Substitutions in a minibinder directed at a DUF4157 domain

A helical tryptophan marks the binding site studied on the DUF4157 domain-containing protein from unclassified Chloroflexota. Nearby lie a glycine- and alanine-rich loop, a polar loop and several charged side chains. All structures and binding outcomes described here were computed, and none was measured.

Target sequence: MTGNLLQQLVALGLPWLWEQRDLHRADSRELSAEEKLAFRAYYEDATLDNVRLATVEYISNPPFYTDLQSSGYPTLDISGAAGVAYIDCIVVRKSTNQQSAWWNSLLFHELVHIVQFEVLGPRRHLEVYLRGWIENGYRYDSIPIEEQARRLEARFSGQGPPFSVREAVEAGLADLM

Starting binder sequence: QKRISPNITKDELYNLTMEVLHEFSIENGLGGLHQVIENIYKEVKKEIEGKDLTIEEIKEKIREIIKRRY

This is the structural model for those sequences.
């Protein structure tokens, strides 16, 4: 059951994930020097230099959710979020005030996902993400790699000493596996 | 810009909601509350739409809504 559903969702989701990345990366910006400076103690320069940021009016769910809902399956609703990471492209809502006190917390959270994509690759990331969702009662809040991102964001916002996000991600993923 | 009530526009309410949510997350040592911003915003909008509330009163409504969820 879980393996068959998981493989079907990966087969549908992986092309969609690349389509979102390609769409939004084409009309995106680099992180600003100020943004990179805020995160240099947590992320590698290569990660910060490569990531792109785009804005959208609305965060969209995958189009195949309509079929899943019609068949009585739960769906993973991402449209409630202020931002999302597609491989190496962060997309945020247009209404987001990028000069706000909370901007760095949002951006830090999405950068954790960028690092997760770098460590796992897009396919493995999607597999781990969806497996976590399916195995944890189809709850967004219970997806282990979302919990990891929330935990590292809270450390960042808590004004503790800097730490390597990549090392934390790698350690956390090893513990999950 | 579209007004939700006499004292606040759509974009102002969205960002005020995020501001209050951020304050709550810091106070409680939480991360990722921005992941539910749309759900909270929609509920706030329903509660205040058309009402002549001050910014402080709107902030209190937002706090009430967040506390019901957490």
């Amino acid at each position: 059951m879980t393996g068959n559903l998981l493989q079907q969702l990966v087969a549908l989701g992986l092309p969609w994930l690349w389509e979102q990345r390609d769409l939004h990366r084409a009309d995106s910006r680099e992180l600003s020097a100020e943004e990179k400076l805020a995160f240099r103690a947590y992320y590698e320069d290569a990660t910060l230099d490569n990531v792109r940021l785009a804005t959208v009016e609305y965060i969209s769910n995958p189009p195949f959710y309509t079929d899943l809902q019609s068949s009585g399956y739960p769906t993973l609703d991402i449209s409630g979020a202020a931002g999302v990471a597609y491989i190496d492209c962060i997309v945020v809502r247009k209404s987001t005030n990028q000069q706000s006190a909370w901007w760095n917390s949002l951006l830090f959270h999405e950068l954790v996902h960028i690092v997760q994509f770098e460590v796992l690759g897009p396919r493995r990331h999607l597999e781990v993400y969806l497996r976590g969702w399916i195995e944890n009662g189809y709850r967004y809040d219970s997806i282990p790699i979302e919990e990891q991102a929330r935990r590292l964001e809270a450390r960042f916002s808590g004004q503790g000493p800097p730490f390597s996000v990549r090392e934390a991600v790698e350690a956390g993923l090893a513990d999950l596996m | 810009q579209k007004r939700i009530s006499p004292n606040i526009t759509k974009d102002e309410l969205y960002n005020l909601t995020m501001e209050v949510l951020h304050e709550f997350s810091i106070e409680n040592g939480l991360g990722g509350l921005h992941q539910v911003i749309e759900n909270i915003y929609k509920e706030v909008k329903k509660e205040i739409e058309g009402k002549d509330l001050t910014i402080e009163e709107i902030k209190e409504k937002i706090r009430e809504i967040i506390k019901r969820r957490y």

The 70-residue binder met the target through its first two helices and the loop between them. Each variant was built on and compared with the reference, meaning the best design up to that point, initially the starting binder. All substitutions were in the binder.

The first variant changed glutamate 19 to arginine in helix 1, where the glutamate only grazed target Trp102. Its predicted association with the target was disfavored relative to the reference. Arg19 packed on Trp102 and binder Tyr14 gained a hydrogen bond to target Arg93, but binder Asp11 lost its bond to target Ser95. The new contacts may not have offset that loss.

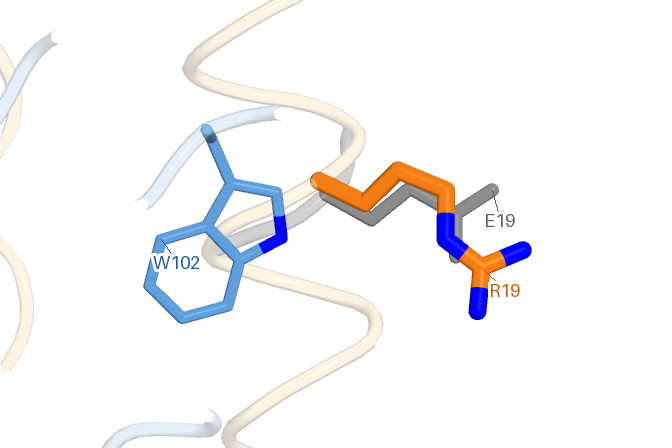
Glutamate 19 to arginine beside target Trp102, with the old side chain in gray, the new one in orange and target residues in blue. In every panel, a dashed line is a polar contact in that particular model; the text goes by what most predictions agree on, which may be fewer bonds.

Asparagine 15 to lysine, histidine 22 to asparagine and glutamate 38 to tyrosine were tested together. Asn15 had hydrogen-bonded to the target backbone at Ser95 and Asn97, His22 had packed on target Trp102, and Glu38 had formed a salt bridge with target Arg93. Versus the reference, this variant was predicted to bind far worse. It could not be placed reliably on the target, and no single substitution could be blamed.

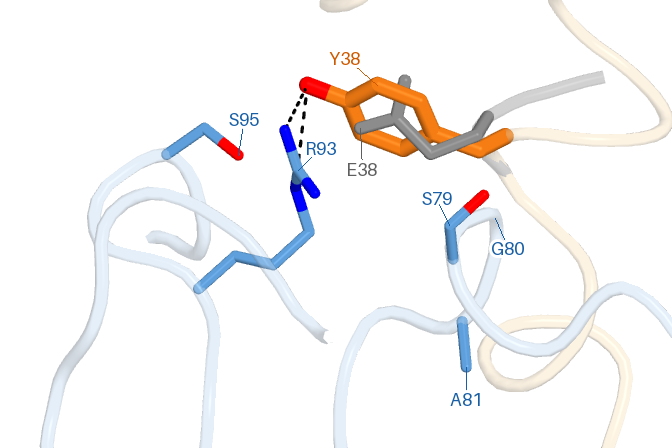
Glutamate 38 to tyrosine near target Gly80, Arg93 and Ser95.

Another variant combined asparagine 15 to arginine, histidine 34 to valine and asparagine 39 to serine. Asn15 bonded to the polar loop, while Asn39 scarcely reached target Gly80. His34, in helix 2, packed on target Leu106 and His109 and hydrogen-bonded to Glu153. Predicted binding was far worse than that of the reference, with no dependable pose. Valine cannot reproduce the histidine's side-chain hydrogen bond, although its effect was not separated from the others.

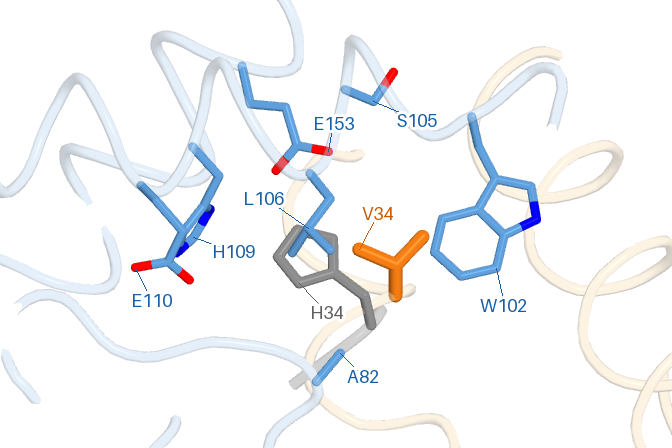
Histidine 34 to valine among target Leu106, His109 and Glu153.

Histidine 22 to tyrosine was next joined with valine 36 to histidine and isoleucine 37 to methionine. His22 lay on target Trp102, Val36 only brushed target Gly80, and Ile37 packed on target Ala81 and Ala82. The modelled association was favored over the reference, and all three substitutions were carried forward. Tyr22 covered target Ala101, Trp102 and Ser105. His36 packed on target Tyr140 and Asp141 and hydrogen-bonded to the latter, while Met37 kept the packing on Ala82 but not Ala81. Binder Gln35 also gained a bond to target Arg150. The broader interface plausibly helped, but the credit could not be divided.

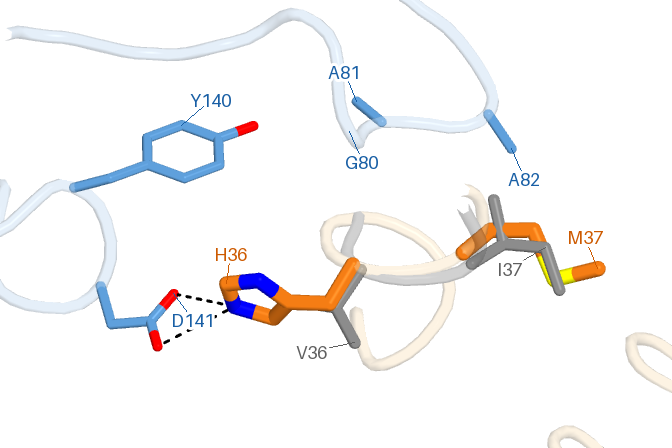
Isoleucine 37 to methionine and valine 36 to histidine, with target Gly80, Ala81, Ala82, Tyr140 and Asp141.

Glutamate 19 to aspartate, leucine 30 to phenylalanine and glutamate 38 to aspartate followed as a set. Glu19 and the loop residue Leu30 had marginal contact with target Trp102 and Ala154, respectively, whereas Glu38 packed on target Gly80 and Arg93 and paired with the arginine's charge. Against the reference, the variant was expected to bind worse. Asp19 hydrogen-bonded to Trp102, Phe30 remained marginal, and Asp38 kept the salt bridge but no longer packed on Arg93. These contacts did not clearly explain the decline.

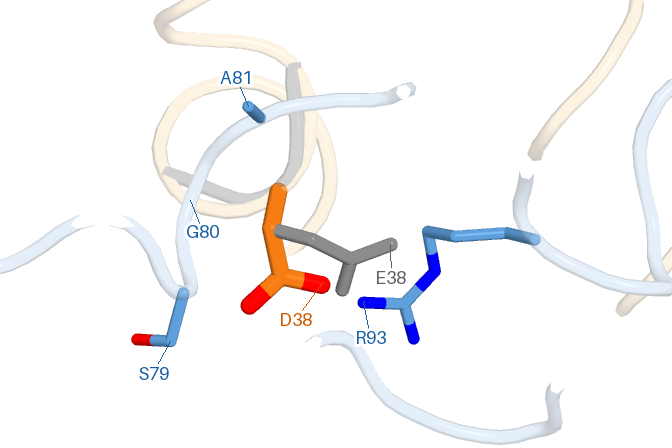
Glutamate 38 to aspartate near target Gly80 and Arg93.

Glycine 29 to phenylalanine altered a loop position that had only slight contact with target Ala154. Computed binding was far worse than that of the reference, and no reliable pose emerged. Glycine allows backbone angles that other residues resist, so the loop may have needed it to turn.

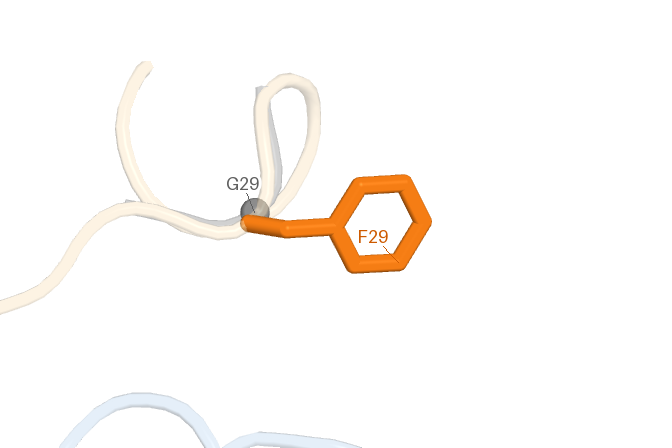
Glycine 29 to phenylalanine, with no target residue near enough to be drawn.

Glutamine 35 to asparagine shortened a helix 2 side chain that hydrogen-bonded to target His109, Glu146 and Arg150. The predicted association was disfavored relative to the reference. Asn35 retained a backbone bond to target Ala81 and packing on Tyr140, but lost the side-chain hydrogen bonds. With one methylene fewer, the amide probably fell short of its partners.

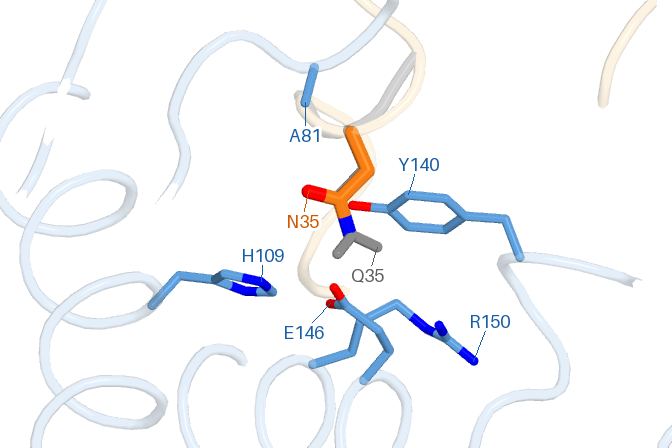
Glutamine 35 to asparagine among target His109, Tyr140, Glu146 and Arg150.

Glycine 32 to arginine replaced a loop residue whose backbone hydrogen-bonded to target Glu153. Versus the reference, it was predicted to bind far worse. Arg32 lost that bond and only skimmed target Arg150 and Glu153. Binder Gln35 also parted from target His109, and binder Tyr22 from target Ala101. The large side chain probably prevented the loop's close approach, despite the opposite charge on Glu153.

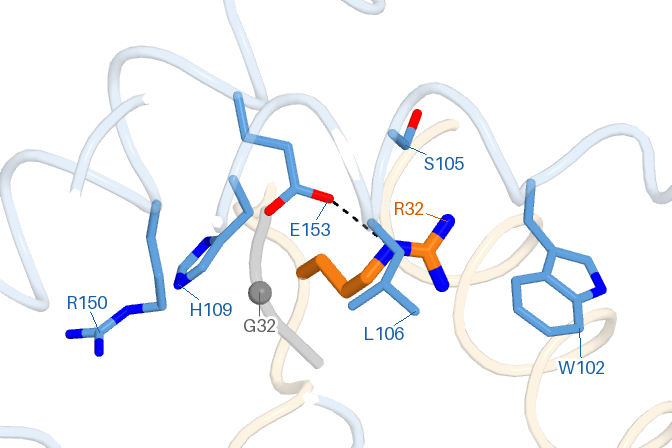
Glycine 32 to arginine near target His109, Arg150 and Glu153.

Methionine 18 to proline changed a helix 1 residue that packed on target Trp102. Modelled binding was far worse than that of the reference, and the binder's placement was uncertain. Proline lacks the amide hydrogen needed within a helix, so it likely distorted helix 1 as well as removing the methionine's packing.

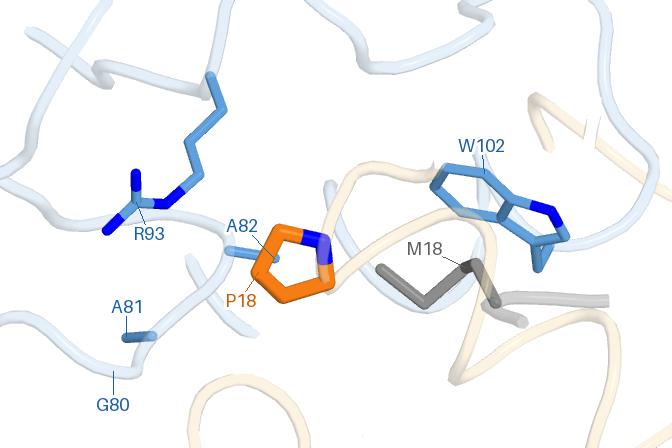
Methionine 18 to proline, laid onto the earlier design's pose near target Ala82 and Trp102.

Histidine 36 to proline removed the ring that packed on target Tyr140 and hydrogen-bonded to Asp141. For this binder, the computed association was disfavored relative to the reference. Pro36 made no persistent target contact, and binder His34 and Gln35 lost their backbone bonds to target Ala82 and Ala81, respectively. Proline may have disturbed the start of helix 2.

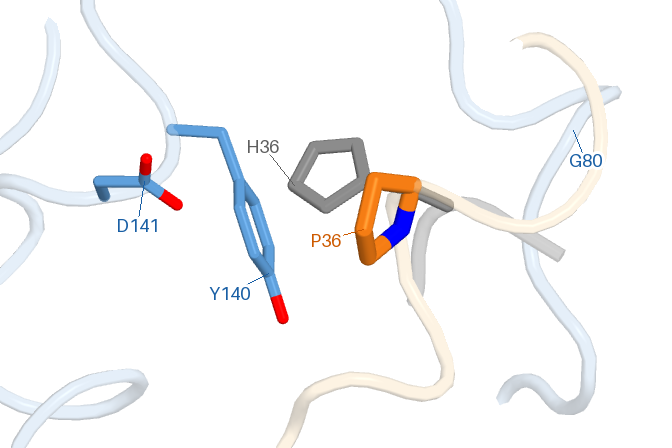
Histidine 36 to proline near target Gly80, Tyr140 and Asp141.

Histidine 36 to glycine removed the same contacts with target Tyr140 and Asp141. Compared with the reference, it was predicted to bind worse. Gly36 merely brushed target Gly80, and the neighboring backbone bonds survived. Together with the proline result, this suggested that the histidine side chain itself contributed, although glycine can also weaken a helix.

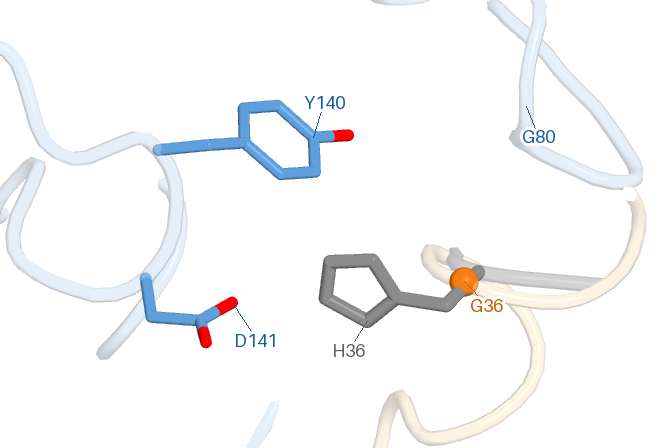
Histidine 36 to glycine near target Gly80, Tyr140 and Asp141.

Methionine 37 to isoleucine restored the starting residue at a position that packed on target Ala82 and made a backbone bond to Gly80. Predicted binding was better than that of the reference, and the substitution was kept. Ile37 preserved both contacts and regained packing on target Ala81, suggesting that a branched side chain fitted this loop more closely. The earlier gain therefore probably came from Tyr22, His36 or both.

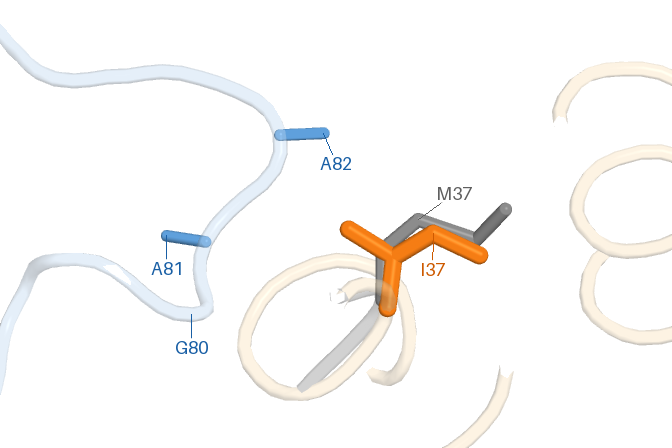
Methionine 37 to isoleucine against target Gly80, Ala81 and Ala82.

Tyrosine 14 to phenylalanine removed the hydroxyl from a helix 1 ring that packed on target Arg93 and Ser95. The modelled association was favored over the reference, and this variant became the new reference. Phe14 additionally packed on target Thr96, although binder Asn15 lost contact with target Trp102. Without a hydroxyl to accommodate, the ring may have settled more closely against the target.

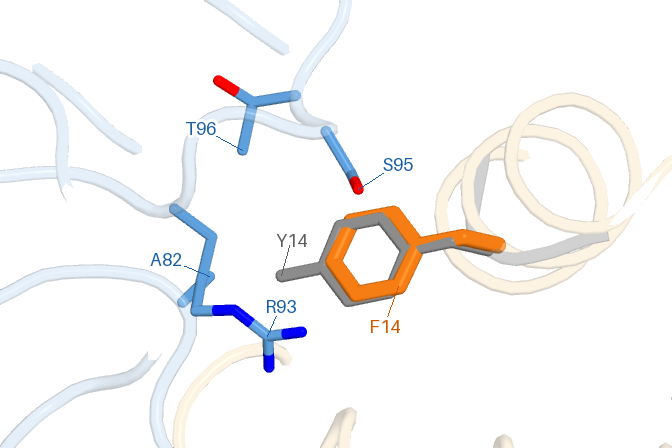
Tyrosine 14 to phenylalanine beside target Arg93, Ser95 and Thr96.

Phenylalanine 14 to tyrosine was then combined with asparagine 15 to phenylalanine and glutamate 38 to leucine. Phe14 had packed on target Arg93, Ser95 and Thr96, Asn15 had bonded to the polar loop's backbone, and Glu38 had paired with Arg93. Versus the reference, the variant was expected to bind far worse. Tyr14 packed only on Ser95, while Phe15 and Leu38 traded polar interactions for packing on target Asn97 and Arg93, respectively. Binder Asp11 also lost its bond to Ser95. Nonpolar contact apparently could not replace these interactions, though the individual costs were unresolved.

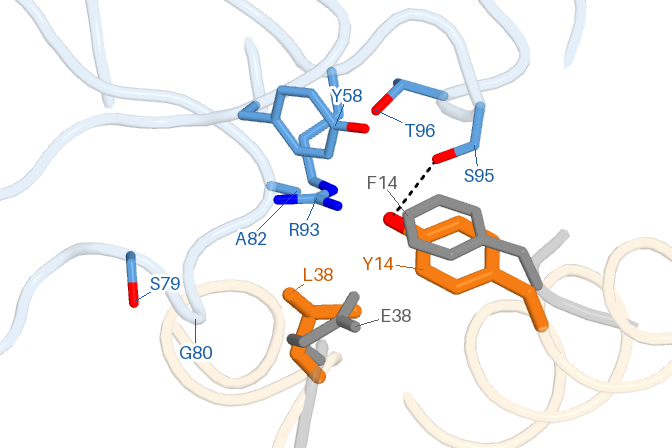
Glutamate 38 to leucine and phenylalanine 14 to tyrosine, with target Gly80, Arg93, Ser95 and Thr96.

Asparagine 15 to aspartate placed a carboxylate where the amide had bonded to the target backbone at Ser95 and Asn97. Computed binding was worse than that of the reference. Asp15 still hydrogen-bonded to Asn97, but the bonds to the backbone disappeared. Binder Asp11, Phe14 and Met18 also lost contacts with target Ser95, Arg93 and Ala82, respectively. Aspartate's side chain cannot donate a hydrogen bond to a backbone carbonyl, which may have loosened helix 1 from the target.

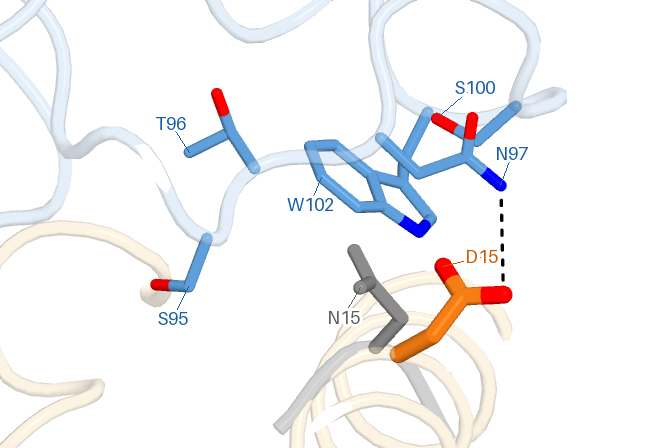
Asparagine 15 to aspartate near target Ser95, Thr96 and Asn97.

Glutamate 38 to asparagine neutralized the salt-bridge partner of target Arg93. The predicted association was disfavored relative to the reference. Asn38 kept the backbone bond and packing at target Gly80 but lost the salt bridge, the likely cause of the decline. Every variant that removed this negative charge had fared worse, although the one retaining it as aspartate, alongside other changes, had also declined.

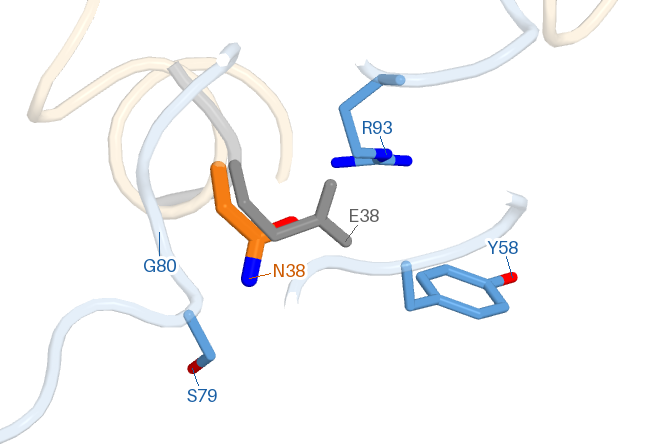
Glutamate 38 to asparagine near target Gly80 and Arg93.

Glutamine 35 to tyrosine put an aromatic ring in place of the amide that hydrogen-bonded to target His109, Tyr140, Glu146 and Arg150. Against the reference, it was predicted to bind far worse. Tyr35 packed on target Asp77 and Tyr140 and bonded to the Asp77 backbone, abandoning the original hydrogen bonds. Binder His34 lost its bond to target Glu153, and binder Ile37 its backbone bond to target Gly80. The ring was probably too bulky for this polar pocket and displaced its neighbors.

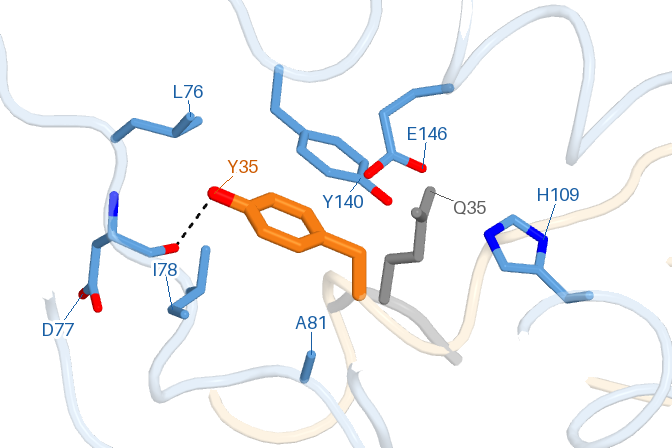
Glutamine 35 to tyrosine near target Asp77, His109, Tyr140 and Glu146.

The best design overall carried tyrosine 14 to phenylalanine, histidine 22 to tyrosine and valine 36 to histidine. It was predicted to bind far better than the starting binder, and its interface was modelled with confidence.

Final binder sequence: QKRISPNITKDELFNLTMEVLYEFSIENGLGGLHQHIENIYKEVKKEIEGKDLTIEEIKEKIREIIKRRY

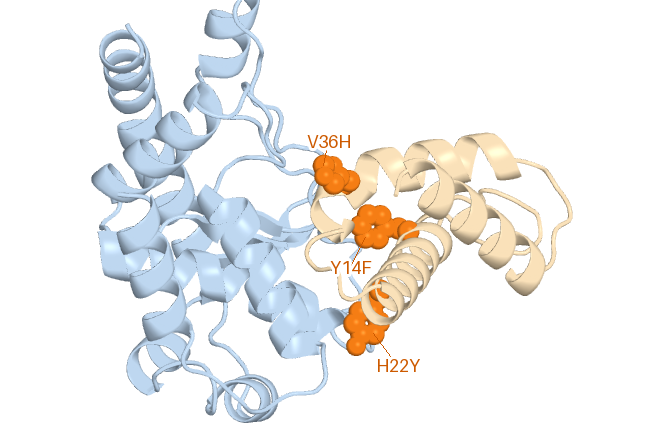
The final complex, with the target in pale blue, the binder in pale orange and side chains that differ from the start as orange spheres.

The predictions favored a binder whose second helix began against the backbone of target Gly80 to Ala82. There, binder His34 reached target Leu106, His109 and Glu153, and Gln35 had the length and polarity to link target His109, Tyr140, Glu146 and Arg150. Position 36 favored a histidine able to bond to target Asp141, position 37 a branched isoleucine over the alanines, and position 38 a glutamate opposite target Arg93.

On helix 1, the predictions favored phenylalanine at position 14, a neutral amide at 15 facing the target's polar loop, and Met18 and Tyr22 against target Trp102, although the tyrosine was never tested alone. They argued against proline at these interface helix positions, large residues in place of binder Gly29 or Gly32, a shorter or bulkier residue at 35, and trading the polar interactions at 15 and 38 for nonpolar packing.